Q: The target is a polymerase nucleotidyl transferase domain-containing protein from a Candidatus Bathyarchaeota archaeon.

Target sequence: MAGRERPDKALKARFGLNELGEPIDATVERFLELLLRKSPYRLRAFVVFGSRARGDWRPWSDTDVLLVMEGVEGKVVWGAMHELGLSWADFKGLPPAGLQARVFTPDGFRDALRAFSLTALDALEEGIVLYDDGFWRDVKAEFEEMKRRGIVKKTSFGWEVRG

Starting minibinder sequence: SEEDLELNKRKARLILTEEELEEVEEYIVDGDQFTIRFKNGDLIIMPLARRDGESDDEYFRRR

In silico complex, binder last:
């Protein structure tokens, strides 16, 4: 967008483009909207992480979304969205985004953080939060305290953890 | 996998000093991460290394 950048329009491609050159933002936003409106599982947090949050995405990159939800956990790939109470029809007409949801229960996420899961550490460090009912703020505070105490330290290769 | 374990152990040798290598208790490949656990309980946690000849797409898919 050299020479013609408009700050409010720059947000339309916040998470990059798919292989067709389409911004995937609308698909990510629809996913959030549908989870809040249609999913039988209460959503506590919705966080984009990985390459599309960092900005080093490729058009073929998955779109990694961390979900904290009550009553369900697992890895939900694009073809399995019915596990979250959604259907293919809910996304009709939207840019393909390769959505990949990593789903934690609240206690499962706390356990993952305290076990120094790379996914948990990276999402807390680099994640872009689109929804939070207060849960993510609380675990973020715990994570920042871990960093302040020197328990975890981000490095160029990953994380160092003091035993 | 065994291939991932050997690849990531080679990466560890490039990152660690000889003294640190002597202190390694365990190398762990679990899911999409590689963990080095030291005898004193410290950890180094990193993404799995890219396999030789692996395309960007292949690498993203397995992580």

All structures and binding changes here come from a model's predictions of each variant's interface, not from measurements.

What happens with the binder edits p.Ile45Val, p.Asp57Met and p.Phe60Asp?

A: The variant comes out ahead in the prediction and becomes the best design so far. In the binder's third strand, Val45 keeps the backbone hydrogen bond to target Trp159 and now rests against that residue, giving up isoleucine's contacts with target Phe116, Leu118 and Val161. In the third helix, Met57 replaces aspartate against target Trp60, plausibly a better partner for an aromatic ring. Binder Asp60 meets target Trp60 and Ser61, where phenylalanine only grazed the surface. No single edit can take the credit.

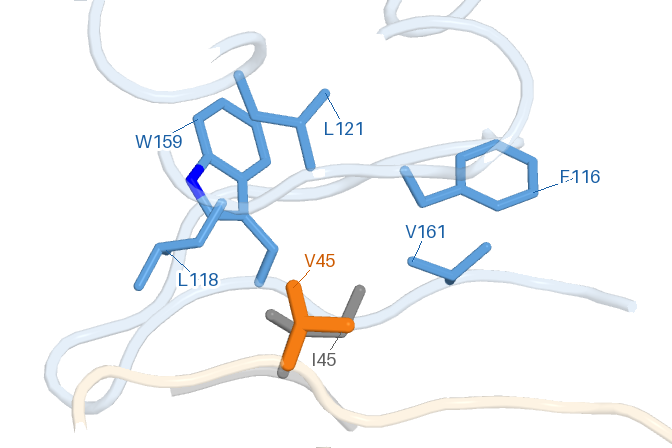
The p.Ile45Val site with target Phe116, Leu118, Trp159 and Val161; old side chains are gray, new ones orange and target residues blue. Only one of the repeated predictions is pictured each time, with dashes for its possible hydrogen bonds; the description keeps to bonds found in a majority of the models.

Q: With those carried forward, what about p.Leu43Arg, p.Met57Asp and p.Asp60Phe?

A: This trial falls behind. Binder Arg43, in the third strand, keeps the backbone bond to target Val161 but loses leucine's side-chain contact there. Both helix reversions lose hold of target Trp60, so either patch could be responsible.

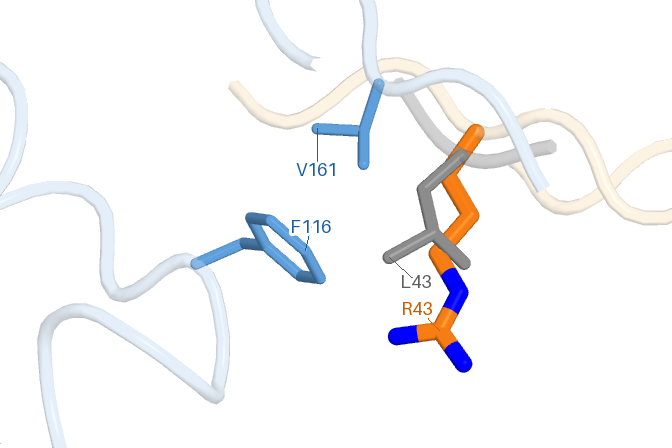
The p.Leu43Arg edit beside target Phe116 and Val161.

Q: And p.Gln33Leu, p.Leu43Ile and p.Arg62Ser?

A: They come out far behind, with no reliable placement of the binder. Gln33, in its second strand, had hydrogen-bonded to the backbone of target Leu118, which a leucine side chain cannot do. Binder Arg62 had no lasting contact. The new contacts are unknown, so the cause is uncertain.

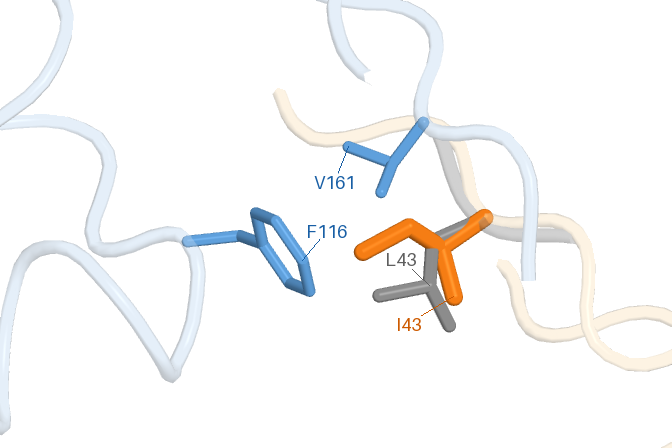
The p.Leu43Ile edit near target Phe116 and Val161, overlaid on the earlier pose.

Q: How do p.Leu43Arg, p.Met46Gln and p.Pro47Met fare?

A: The prediction puts them far behind. Binder Arg43 reaches target Phe116 and Val161, Gln46 is as marginal as methionine was, and Met47 keeps proline's contact with target Leu118. However, binder Val45 moves from target Trp159 to Leu118, and binder Asp32 loses a salt bridge to target Arg102. The edited strand may sit less well.

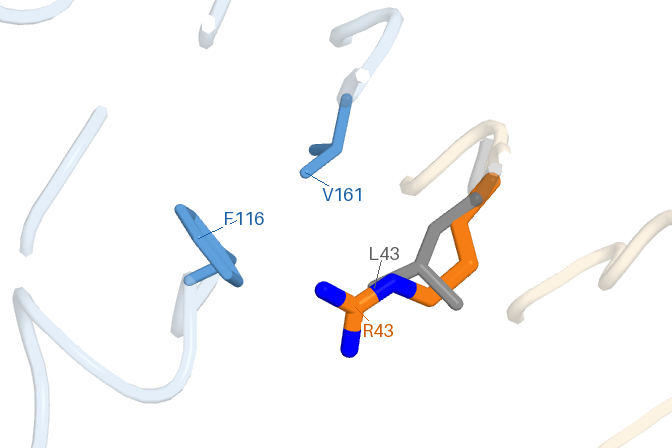
The p.Leu43Arg side chains with target Phe116 and Val161.

Q: What follows from p.Asp42Met, p.Asp60Asn and p.Arg63Gln?

A: The design ends up behind. Methionine cannot make binder Asp42's hydrogen bond to the backbone of target Gly163. Binder Asn60 and Met57 both loosen from target Trp60, and binder Asp56 loses its salt bridge to target Arg58. Binder Gln63 keeps a backbone bond to target Arg102.

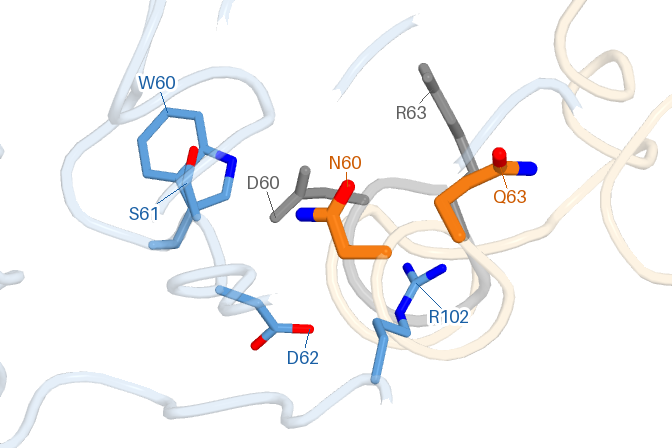
The p.Asp60Asn and p.Arg63Gln edits with target Trp60, Ser61, Asp62 and Arg102.

Q: What about p.Asn8Asp, p.Lys11Met and p.Leu14Lys?

A: These come out ahead, giving a new best design so far. All lie in the binder's first helix, without steady target contact before or after. Elsewhere, binder Gln33 gains contact with target Ser117 and binder Arg61 with target Asp62, while binder Asp56's salt bridge to target Arg58 disappears. The benefit may be indirect; contacts at the edited positions do not explain it.

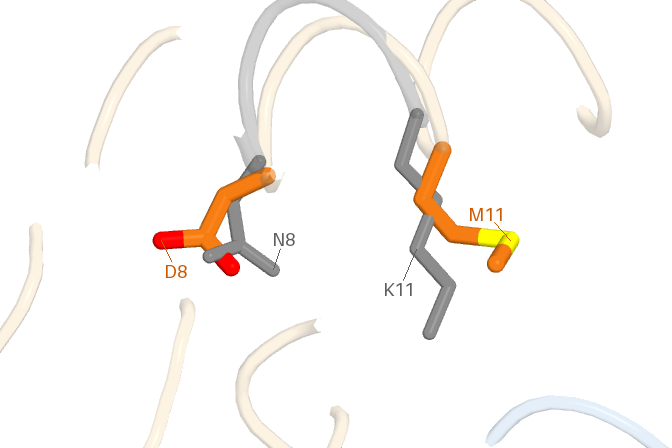
The p.Asn8Asp and p.Lys11Met edits, with no target residue near enough to show.

Q: Building on that design, how do p.Gln33Arg, p.Leu43Tyr and p.Met46Phe do?

A: They land far behind, and the model cannot settle on a binding arrangement. The original residues touched target Ser117 and Leu118, Val161, and Phe157, respectively. Larger side chains might crowd these sites, though no dependable structure shows it.

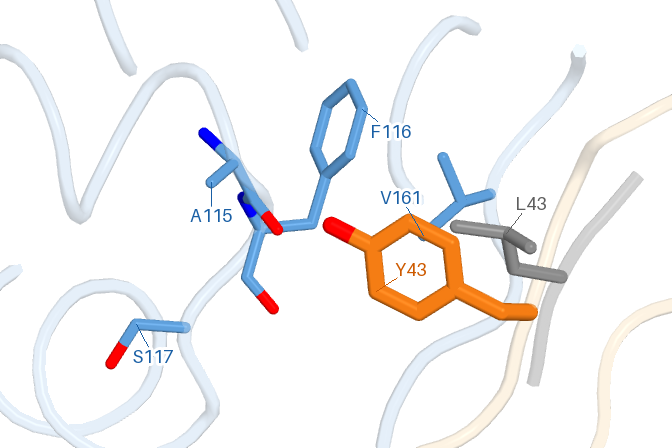
The p.Leu43Tyr edit near target Phe116 and Val161, superposed on the earlier pose.

Q: And p.Leu43Phe, p.Ile44Val and p.Arg63Asp?

A: That combination comes out behind. Binder Phe43 adds contact with target Phe116, but the shorter Val44 leaves target Phe157 for Glu160. At the binder's tail, Arg63 had formed a salt bridge with target Asp56, despite lying near the like-charged target Arg54. Aspartate gives up that pairing, and these losses may outweigh the added aromatic contact.

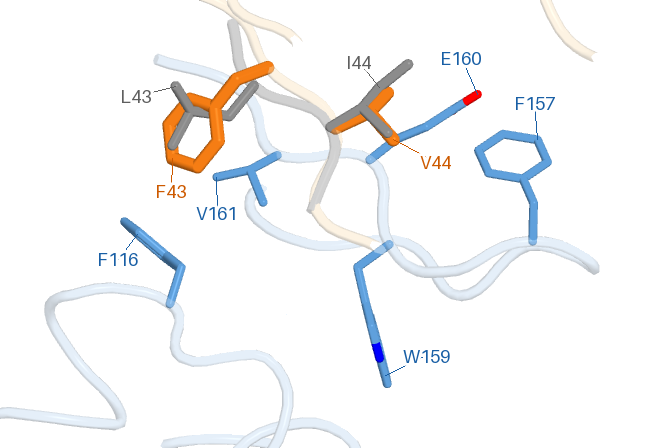
The p.Leu43Phe and p.Ile44Val edits with target Phe116, Phe157, Glu160 and Val161.

Q: Where do p.Leu43Ile, p.Val45Ile and p.Met57Asp leave the design?

A: Behind the best design so far. Binder Ile43 keeps its backbone bond to target Val161 but loses the side-chain contact. Ile45 regains target Phe116, Leu118 and Val161 in place of resting against Trp159, and binder Asp57 hydrogen-bonds to target Trp60. Touching more residues does not ensure better predicted binding.

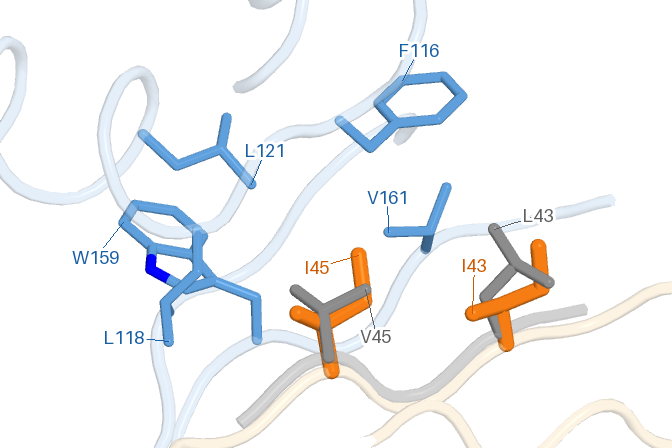
The p.Val45Ile and p.Leu43Ile edits with target Phe116, Leu118, Trp159 and Val161.

Q: What do p.Gly41Arg, p.Asp42Met and p.Met57Arg do?

A: They send the design far behind, and the binder shifts. Its Arg41 forms a salt bridge with target Glu160, while Met42 takes over Leu43's backbone bond to target Val161 and Leu43 moves to target Phe157. This suggests the strand has slipped out of register. Binder Arg57 only brushes target Trp60.

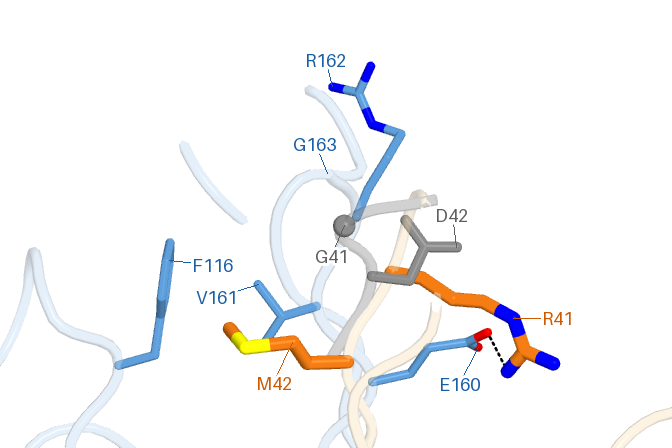
The p.Asp42Met and p.Gly41Arg edits with target Phe116, Glu160, Val161 and Gly163.

Q: How about p.Ile15Tyr, p.Gly41Asp and p.Ile44Thr?

A: The prediction places them behind. Binder Tyr15, in the first helix, and Thr44 both still meet target Phe157, and position 41 still skims target Gly163. The contacts offer no clear explanation, although isoleucines may suit that nonpolar ring better than hydroxyl-bearing side chains.

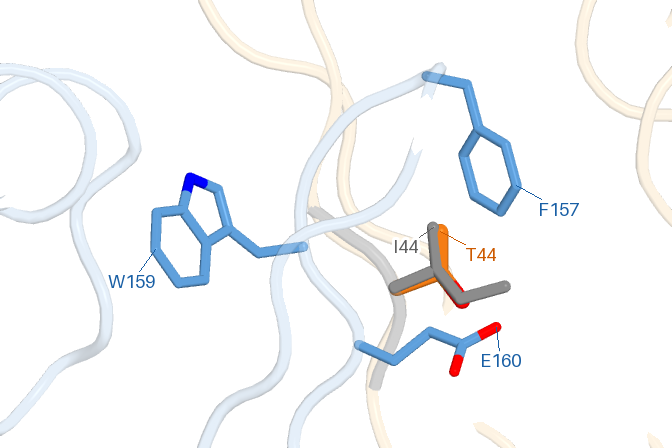
The p.Ile44Thr edit with target Phe157, Trp159 and Glu160.

Q: What comes of p.Gln33Thr, p.Val45Tyr and p.Arg61His?

A: The variant finishes far behind, without a trustworthy pose. Threonine may be too short for binder Gln33's bond to target Leu118, and tyrosine too large beside target Trp159. Histidine, usually neutral, is an unlikely substitute in binder Arg61's salt bridge to target Asp62.

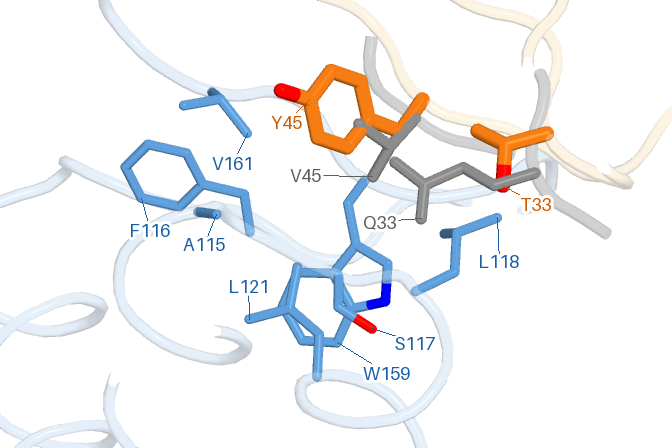
The p.Val45Tyr and p.Gln33Thr edits near target Ser117, Leu118 and Trp159, placed on the earlier pose.

Q: And p.Gln33Glu, p.Val45Ile and p.Asp60Phe?

A: These come out far behind. Binder Glu33 keeps the bond to target Leu118 but loses Ser117. Ile45 lies against target Phe116 and Val161 rather than Trp159, and binder Phe60 meets target Arg58. Added charge at 33 could be costly, but these modest contact changes do not explain so large a drop.

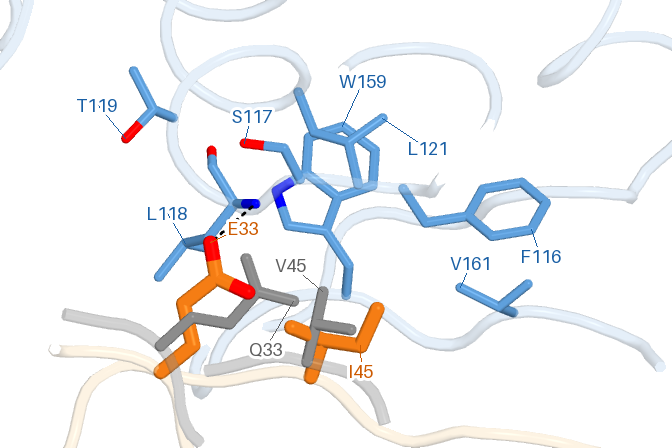
The p.Val45Ile and p.Gln33Glu edits with target Phe116, Ser117, Leu118, Trp159 and Val161.

Q: What is predicted for p.Asp32Val, p.Gln33His and p.Leu43Ile?

A: They trail far behind. Binder His33 still touches target Leu118 but loses the hydrogen bond and the Ser117 contact, a plausible cost. Val32, in a binder loop, loses aspartate's faint contacts. Ile43 holds onto target Val161 this time, while binder Val45 moves from target Trp159 to Leu118.

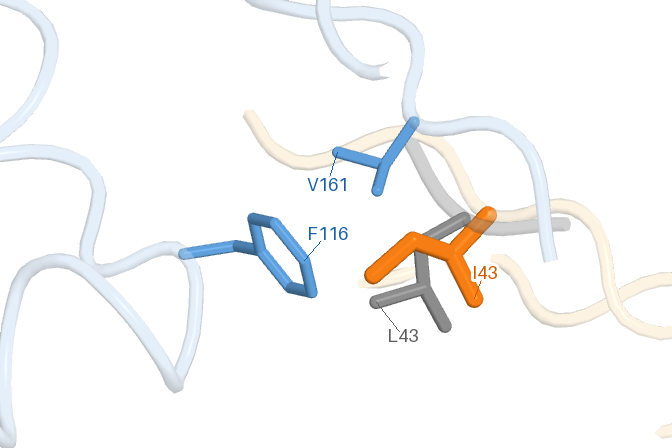
The p.Leu43Ile edit beside target Phe116 and Val161.

Q: How do p.Asp42Glu, p.Pro47Gly and p.Asp56Glu compare?

A: The design drops far behind. Binder Glu42 keeps the charge but exchanges the bond to target Gly163 for contact with Arg162, suggesting that length matters. Gly47, lacking proline's ring, nearly loses target Leu118. Binder Glu56 gains a salt bridge to target Arg58, apparently without making up for these losses.

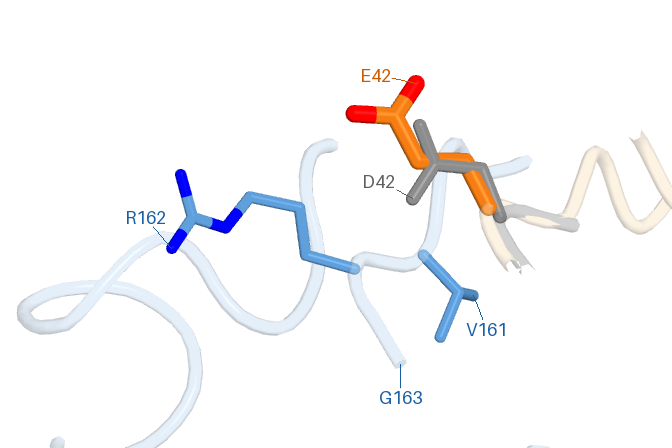
The p.Asp42Glu edit with target Val161, Arg162 and Gly163.

Q: What about p.Asp42Ala, p.Leu43Lys and p.Arg61Leu?

A: This trial comes out far behind. Binder Ala42 loses the bond to target Gly163, and Lys43 retains only its backbone link to target Val161. Binder Leu61 still touches target Asp62 but has no charge to pair with it. Each loss may contribute.

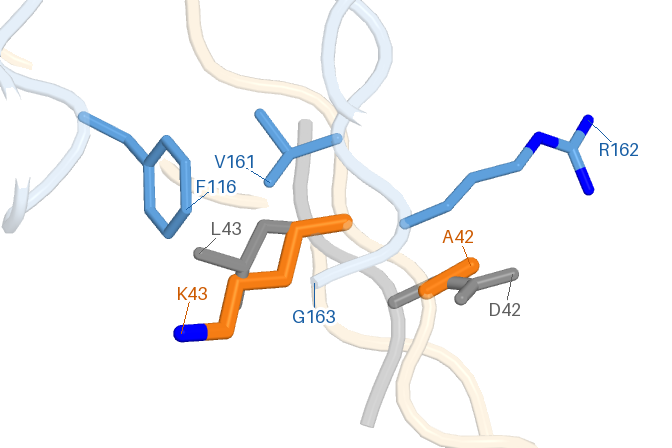
The p.Leu43Lys and p.Asp42Ala edits with target Phe116, Val161, Arg162 and Gly163.

Q: And p.Asp42Tyr, p.Asp56Asn and p.Met57Ser?

A: They fall behind. Binder Tyr42 leans against target Arg162 instead of bonding to Gly163. Binder Asn56 loses an already faint contact with target Trp60, while Ser57 still touches that residue, presumably offering less nonpolar surface than methionine.

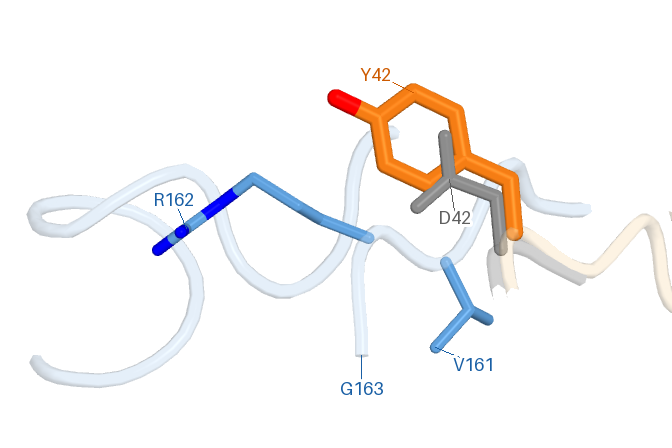
The p.Asp42Tyr edit with target Val161, Arg162 and Gly163.

Q: What happens with p.Val45Leu, p.Asp60Leu and p.Arg63His?

A: The prediction leaves them far behind. Binder Leu45 spreads across target Phe116, Leu118, Trp159 and Val161, but binder Leu60 and His63 have no steady contact. The salt bridges from binder positions 61 and 63 to target Asp62 and Asp56 disappear, which may outweigh the broader nonpolar contact.

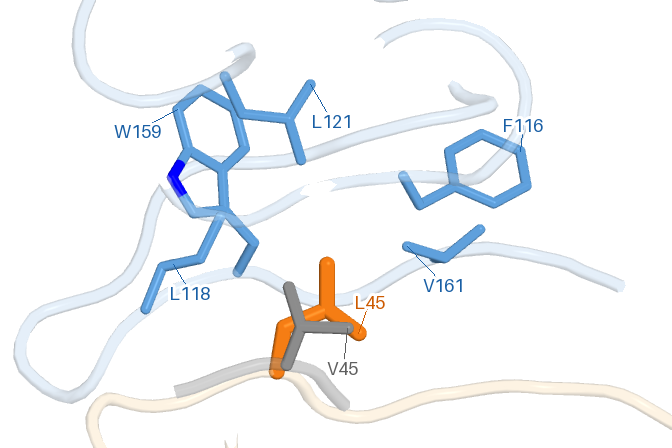
The p.Val45Leu edit with target Phe116, Leu118, Trp159 and Val161.

Q: How do p.Leu43Gln, p.Ile44Glu and p.Met46Phe fare?

A: They come out far behind, with the binder's position left uncertain. Polar side chains replace the nonpolar ones that met target Val161 and Phe157, and a rigid ring replaces the flexible methionine beside Phe157. Disrupted packing along the strand is a plausible cause.

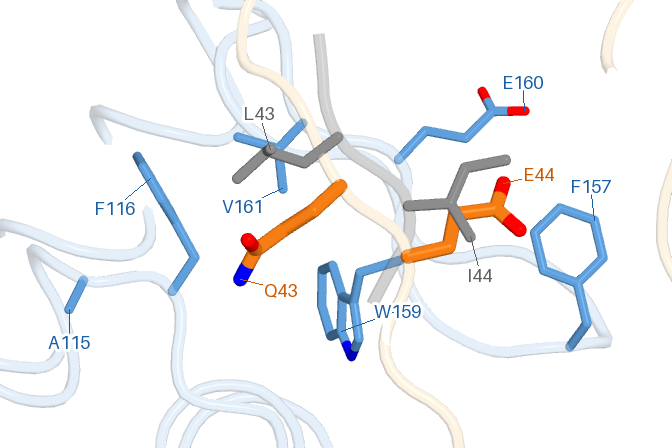
The p.Leu43Gln and p.Ile44Glu edits near target Phe157, Glu160 and Val161, mapped onto the earlier pose.

Q: Which design is best overall?

A: The one carrying p.Asn8Asp, p.Lys11Met, p.Leu14Lys, p.Ile45Val, p.Asp57Met and p.Phe60Asp. It comes out ahead of the start, with a confidently predicted interface.

Final sequence: SEEDLELDKRMARKILTEEELEEVEEYIVDGDQFTIRFKNGDLIVMPLARRDGESDMEYDRRR

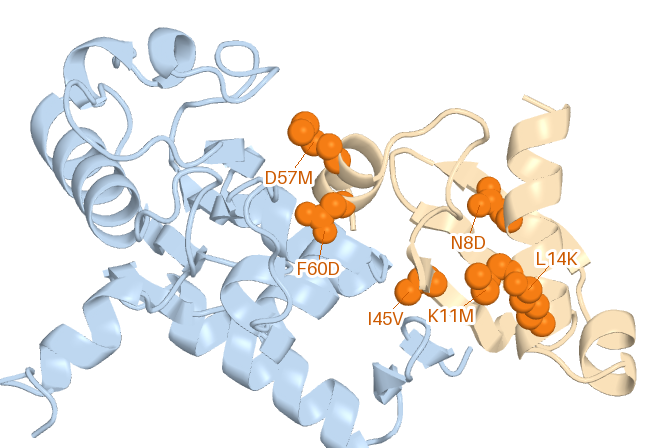
The final complex, with the target pale blue, the binder pale orange and side chains that differ from the start as orange spheres.

Q: What does this target want from a binder?

A: The predictions favor a strand whose Leu43 and Val45 pair backbone to backbone with target Val161 and Trp159 and add compact nonpolar contacts. Around it, binder Ile15, Ile44 and Met46 cover target Phe157, and Pro47 meets target Leu118. Polar anchoring comes from a neutral Gln33 and a short, acidic Asp42, bonded to the backbones of target Leu118 and Gly163. At the other patch, the favored design sets nonpolar Met57 against target Trp60, with positive Arg61 and Arg63 opposite target Asp62 and Asp56.

The predictions argue against replacing binder Gln33, Asp42 or Leu43, enlarging Val45, making the Phe157 contacts polar, or removing those arginine charges. Because the edits always come in groups, these preferences are inferences rather than isolated effects.